The target is the molybdopterin synthase sulfur carrier subunit of a Thermoprotei archaeon.

Target sequence: MKVKVLLASVFREAAGRKELEEEVPEGFKLADLLHELASRFQGAFNKVLTPSGEVNEDVLLFLNGMSLKKADLELKEGDLIMITSEVVGSR

Starting minibinder: SEEQREENIKISRFLYKAATFLLNKALEKGSAAGAIQVFSDLIILRSDVSPEMVRISKRAKSKVEKAKTMEEVRKVVESALSKMADVLARN

Folding the sequences together gives this model.
């Protein structure tokens, strides 16, 4: 099945692309995809998930327009994901 | 192509929802810099998806950079989101 990953901020820079189209096995979870991306690109992608499997505080993860704090969700055909950095505070 | 047009609309709607969430978060933090980050990072680099949303966001970014109060920033953000919603409604 196919999913699309939109990349912003340091993730776009680390991958050298603003989006990826990924073919994944049926039953694949978002966490599985994020681990695969970390293995492939490294850098900022290594810091998306904490060791406990939660989304790092410095990272914003969206699935179909909804912000997520955990990635243990099963992916579906045509899912749209975005990975970006947290909004900076007041300067 | 029609498939690419439909995909661009899907991505545009996703980006609008994500931008709405993140811009509101920037306003809650009192962060003009956060609002600028959202326009620059999510939308302005995606002229391939929506030139109209990019134009709206470039103008909004410039206005936020010149704003002297967070109330001015809020008004700029609200106007930009309304204009982007109008663009999406025409598709």

All structures and binding changes described here are computed predictions, not laboratory measurements.

## Variant 1

The binder receives E7→Q, K17→L, F21→E and D41→E. E7 forms a salt bridge with the target's K4, K17 grazes its N64 and G65, F21 rests against its F62 and S67, and D41 engages its A8, S9 and R12.

The variant is predicted to bind much worse than the starting design, which remains the baseline. Q7 loses the salt bridge, L17 meets target G65, and E41 keeps the pairing with target R12 but leaves A8. E21 hydrogen-bonds to target S67 but puts a charge against the F62 ring, a plausible cost that is not isolated here.

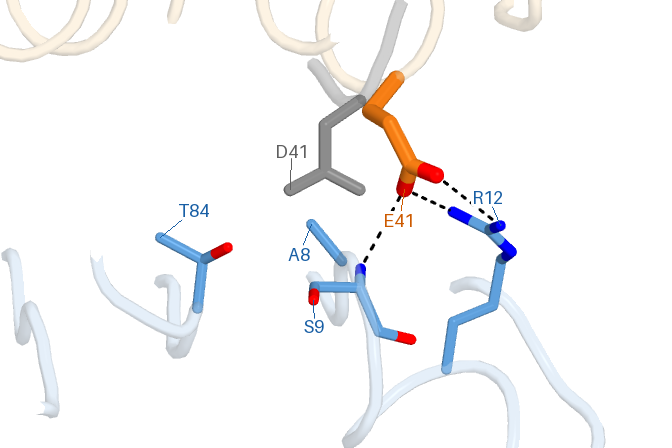
D41→E beside target A8, S9, R12 and T84, with the old side chain gray, the new one orange and target residues blue. The close-ups each come from a single predicted structure, whose polar contacts are dashed; the description keeps to bonds found in a majority of the models.

## Variant 2

D48→M replaces a binder loop residue that pairs with the target's K18.

This variant is likely to bind far less avidly than the baseline. M48 lies against target L6, K18 and E19, while the binder's E7 also loses its salt bridge. Nonpolar contact apparently cannot repay the lost charge pairs.

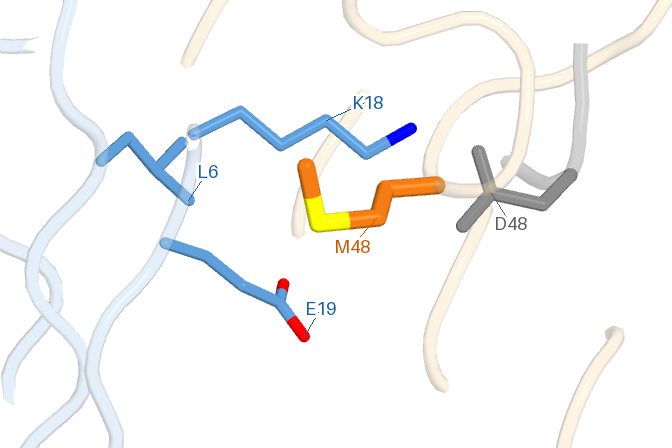
D48→M near target L6, K18 and E19, with the old binder laid onto the new pose.

## Variant 3

A18→V enlarges a residue in the binder's first helix that touches the target's F62.

The binder is likely tighter, and this variant becomes the baseline. V18 reaches target M82 as well as F62, and the binder's L15 gains contact with target L6. Valine probably fills hydrophobic space that alanine leaves open.

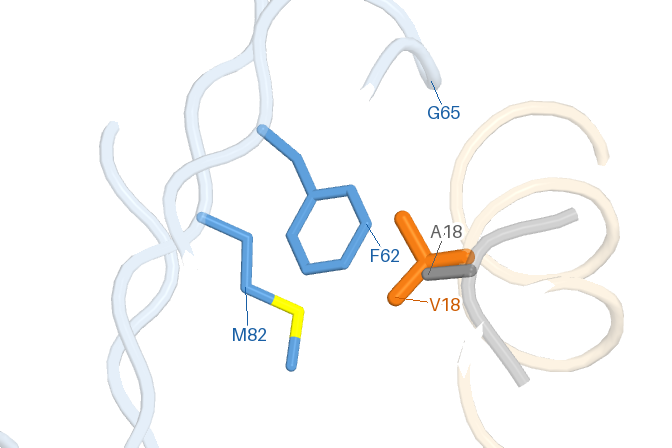
A18→V with target F62, G65 and M82.

## Variant 4

The binder takes F21→Y, A32→V, Q37→E and D41→H. F21 contacts target F62 and S67, A32 has no lasting contact, Q37 brushes the target's tail, and D41 meets target A8 and R12.

Together the changes greatly weaken the predicted interaction. Y21 adds a hydrogen bond to target S67, V32 and E37 contribute little, and H41 disengages. Losing the salt bridge to R12 is a likely contributor.

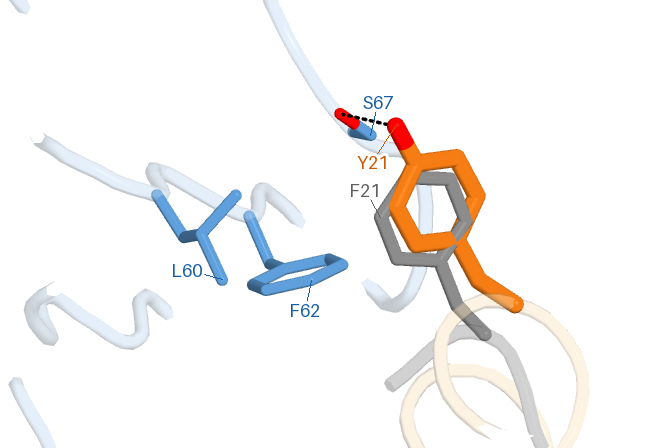
F21→Y with target L60, F62 and S67.

## Variant 5

F21→Y is combined with G30→E, A35→V and D41→N. In the baseline, F21 lies on target F62 and S67, G30 skims target S90, A35 has no steady partner, and D41 pairs with target R12.

The modelled interaction suffers badly. Y21 keeps the ring's contacts, but E30, V35 and N41 have no stable ones. Asparagine resembles aspartate without its charge, which again points to the R12 salt bridge, though the other changes may share the cost.

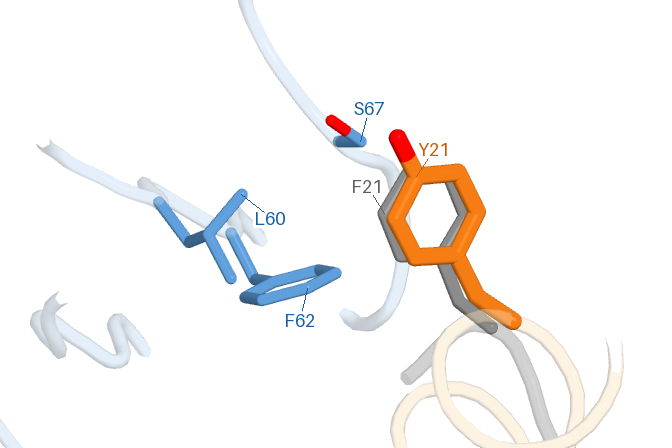
F21→Y beside target L60, F62 and S67.

## Variant 6

A26→P alters a residue late in the binder's first helix that lightly touches the target's V87.

The variant is predicted to bind much worse, and no reliable bound arrangement emerges. Proline lacks the backbone NH that a helix needs, so it may distort the segment presenting binder K25 and K29 to the target's E86.

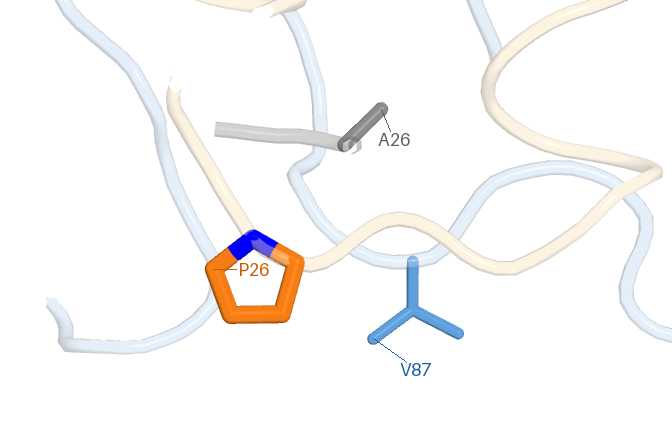
A26→P near target V87.

## Variant 7

A33→E falls in the binder's second helix, where alanine grazes the target's V88 and R91.

The variant is likely to bind far less avidly. E33 presses against target V88 without pairing with R91, while binder V18 loses target M82 and binder I44 loses target R12. A carboxylate beside valine may be unfavorable enough to shift the binder.

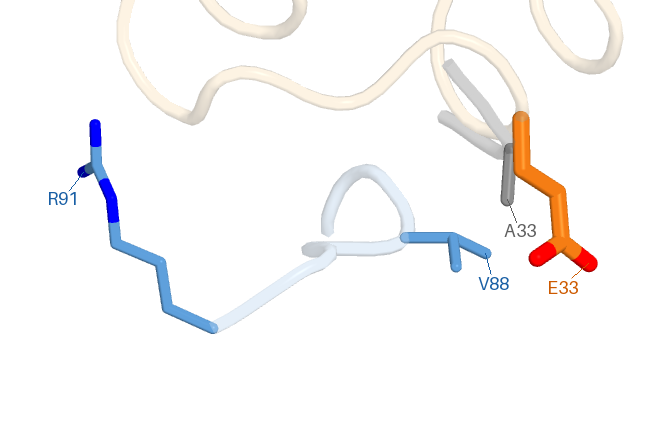
A33→E with target V88 and R91.

## Variant 8

The binder changes are I11→W, K17→N, S31→L and I44→W. I11 skims target K4, L6 and L80, and K17 meets target G65. S31 hydrogen-bonds to the backbone of target V88 and G89, and I44 rests on target R12 and K18.

The binder is likely much looser than the baseline. W11 makes fuller contact, N17 still meets G65, and W44 holds K18 but leaves R12. L31 has no hydroxyl and loses the hydrogen bonds, which may outweigh any added packing.

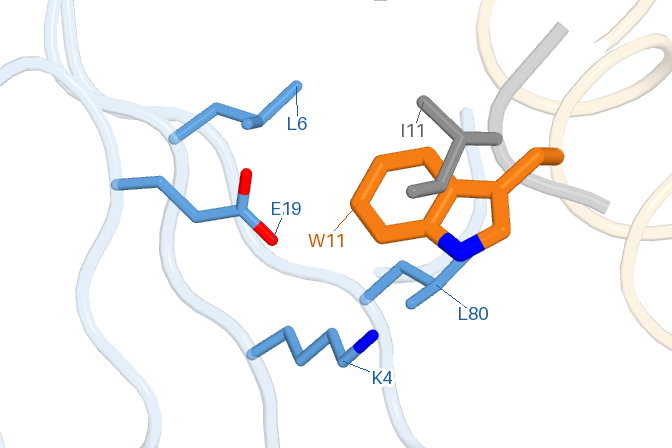
I11→W with target K4, L6, E19 and L80.

## Variant 9

R59→E reverses a charge in the binder's third helix, at a position without steady target contact.

The change weakens the predicted interaction. E59 has no target partner either, so the contacts do not explain the result.

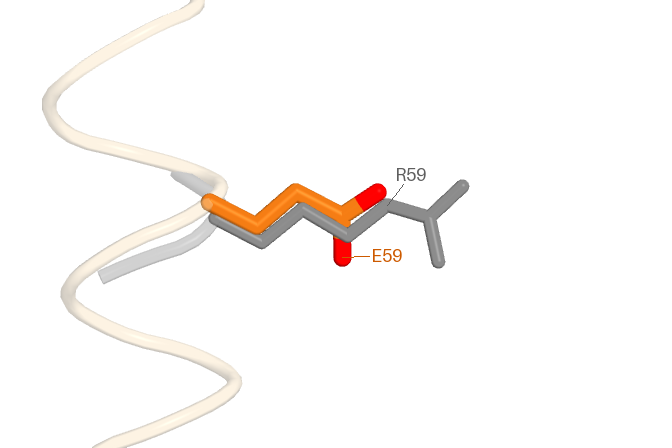
R59→E, with no target residue close enough to be drawn.

## Variant 10

G30→E is tested alone, in a binder loop that skims the target's S90.

The computed interaction suffers. E30 only brushes target S90 and R91, while binder E7 loses its salt bridge and binder K25 loses packing with target E86 and V87. The cost may therefore be indirect.

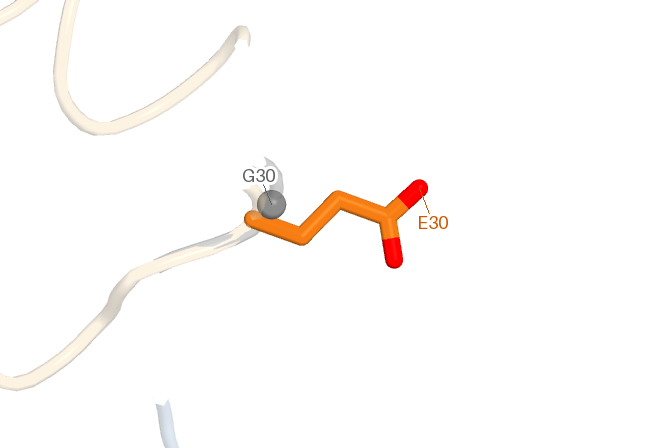
G30→E, with no target residue near enough to show.

## Variant 11

The binder takes F14→I, G30→E, R46→F and L88→V. F14 spreads across target L6, N64, G65 and L80 through M82. G30 skims target S90, while R46 and L88 have no steady target contact.

The variant is predicted to bind better, and all four changes enter the baseline. I14 keeps only target N64 and L80, binder V18 gains target G65, and the other new residues make little or no contact. The contacts do not explain the gain, and no single change can be credited. G30→E, unfavorable alone, is tolerated in this company.

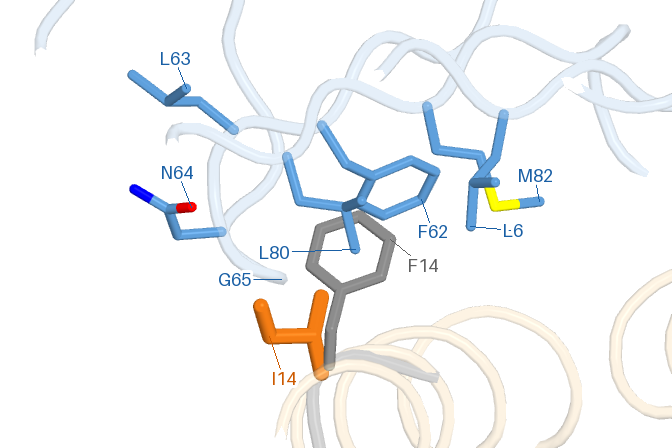
F14→I with target L6, F62, L63, N64, G65, L80 and M82.

## Variant 12

K17→L and F21→Y accompany E28→S and A35→V. Binder K17 touches target G65 and F21 touches target F62 and S67, while E28 and A35 have no regular partner.

The variant is likely to bind about as well as the baseline, which stays. L17 and Y21 preserve the old contacts, and S28 and V35 add none. This tolerance of tyrosine strengthens the suspicion that position 41 mattered in variants 4 and 5.

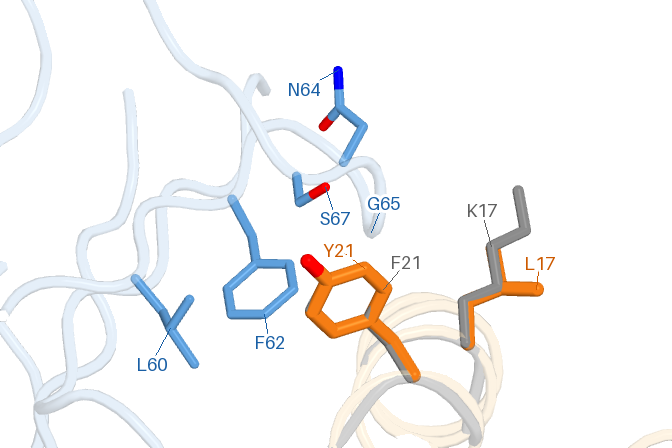
F21→Y and K17→L with target L60, F62, N64, G65 and S67.

## Variant 13

L22→M alters a first-helix binder residue lying against the target's F62 and V87.

The binder is likely on par with the baseline, and the change is not kept. M22 also reaches target L60 and T84, while binder V18 leaves target G65. This hydrophobic patch seems to accept either side chain.

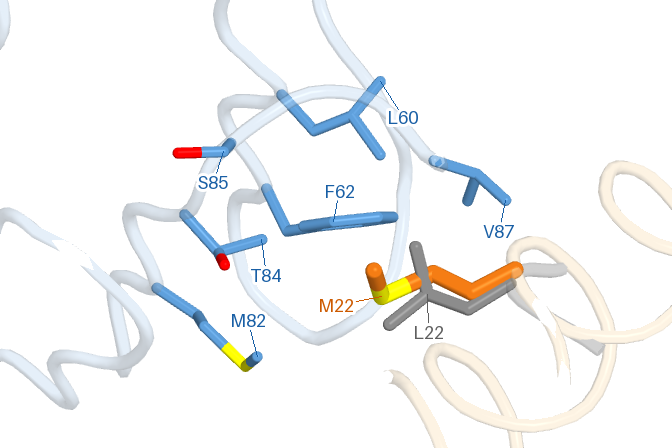
L22→M with target L60, F62, M82, T84, S85 and V87.

## Variant 14

The binder changes are K10→L, F21→I, S31→Q and S47→E. K10 hydrogen-bonds to the backbone of target G78, as S31 does to that of target V88 and G89. F21 meets target F62 and S67, and S47 grazes target K18.

The set greatly weakens the predicted interaction. L10 and E47 lack steady contacts, I21 keeps only F62, and Q31 loses its hydrogen bonds. The missing bonds to the target's backbone are plausible causes, though neither position is tested alone.

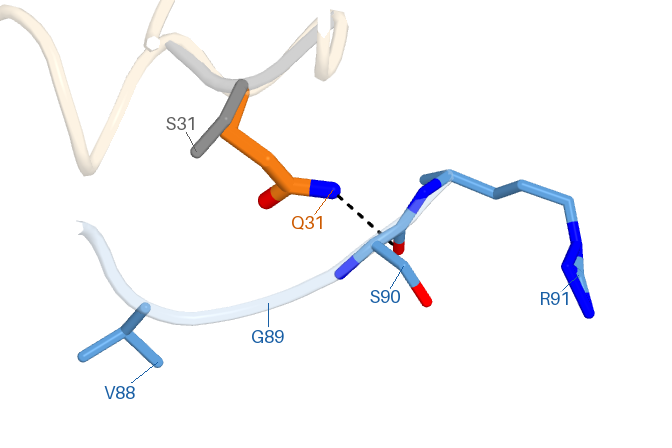
S31→Q with target V88, G89, S90 and R91.

## Variant 15

I14→V, F21→Y, A33→K and I44→F are combined. Binder I14 touches target N64 and L80, F21 touches target F62 and S67, A33 skims target V88, and I44 meets target R12 and K18.

The modelled interaction is essentially unaffected, and the baseline stands. V14 keeps its partners, Y21 adds target L60, F44 retains R12, and K33 rests against V88. Lysine's tolerance here suggests that glutamate's negative charge, more than its size, was the problem at position 33.

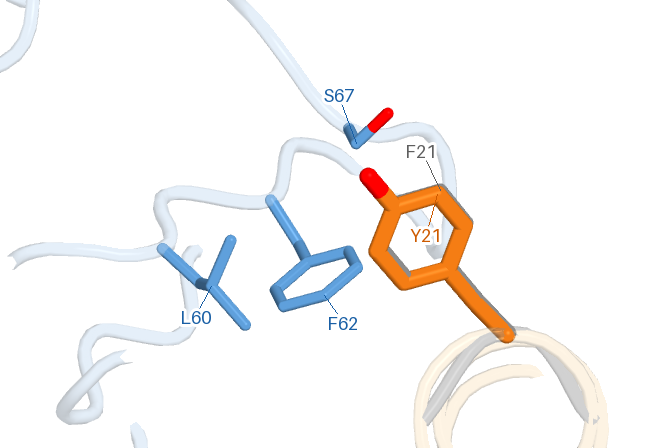
F21→Y against target L60, F62 and S67.

## Variant 16

E6→R and Q37→E accompany the reversions I14→F and E30→G. Binder E6 has no steady contact, I14 meets target N64 and L80, and E30 and Q37 brush the target's tail.

The variant is predicted to bind about as well, leaving the baseline in place. R6 stays free, G30 skims target S90, E37 meets target V88, and F14 regains its broad footprint. That footprint brings no net gain in this combination, so position 14 appears permissive.

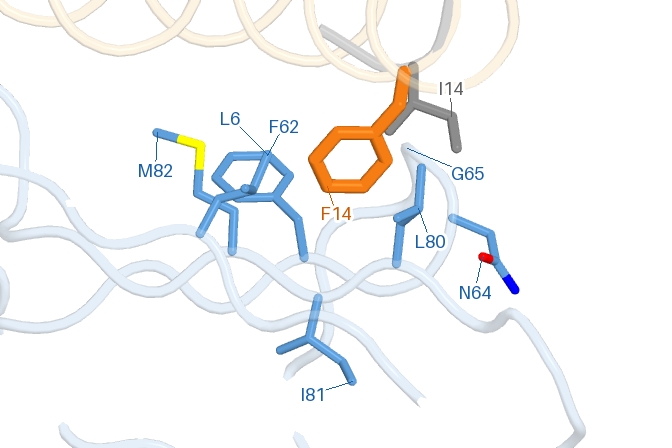
I14→F with target L6, F62, N64, G65, L80, I81 and M82.

## What the predictions favor

The best design is variant 11, which carries F14→I, A18→V, G30→E, R46→F and L88→V and is predicted to bind far better than the start.

Final sequence: SEEQREENIKISRILYKVATFLLNKALEKESAAGAIQVFSDLIILFSDVSPEMVRISKRAKSKVEKAKTMEEVRKVVESALSKMADVVARN

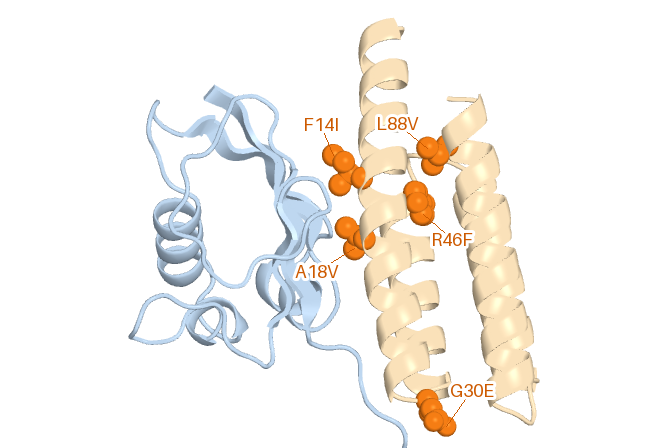
The final complex, with the target pale blue, the binder pale orange and side chains that differ from the start as orange spheres.

The predictions favor a hydrophobic helix face over the target's F62, L80, M82 and V87. Valine at binder position 18 is the one improvement shown in isolation. Position 14 accepts isoleucine, valine or phenylalanine, position 21 phenylalanine or tyrosine, and position 22 leucine or methionine.

Around this face, they favor matched charges: binder E7 with target K4, D41 with R12, D48 with K18, and K25 and K29 with E86. Binder K10 and S31 add hydrogen bonds to the target's backbone. Every replacement of E7, K10, S31 or D41 fares poorly in the predictions, though always alongside other changes.

The single changes to avoid are proline at binder position 26, glutamate at 33 and methionine at 48, and less severely glutamate at 59 or, on its own, at 30. Extra contact does not by itself improve predicted binding, least of all when it costs a salt bridge or hydrogen bond.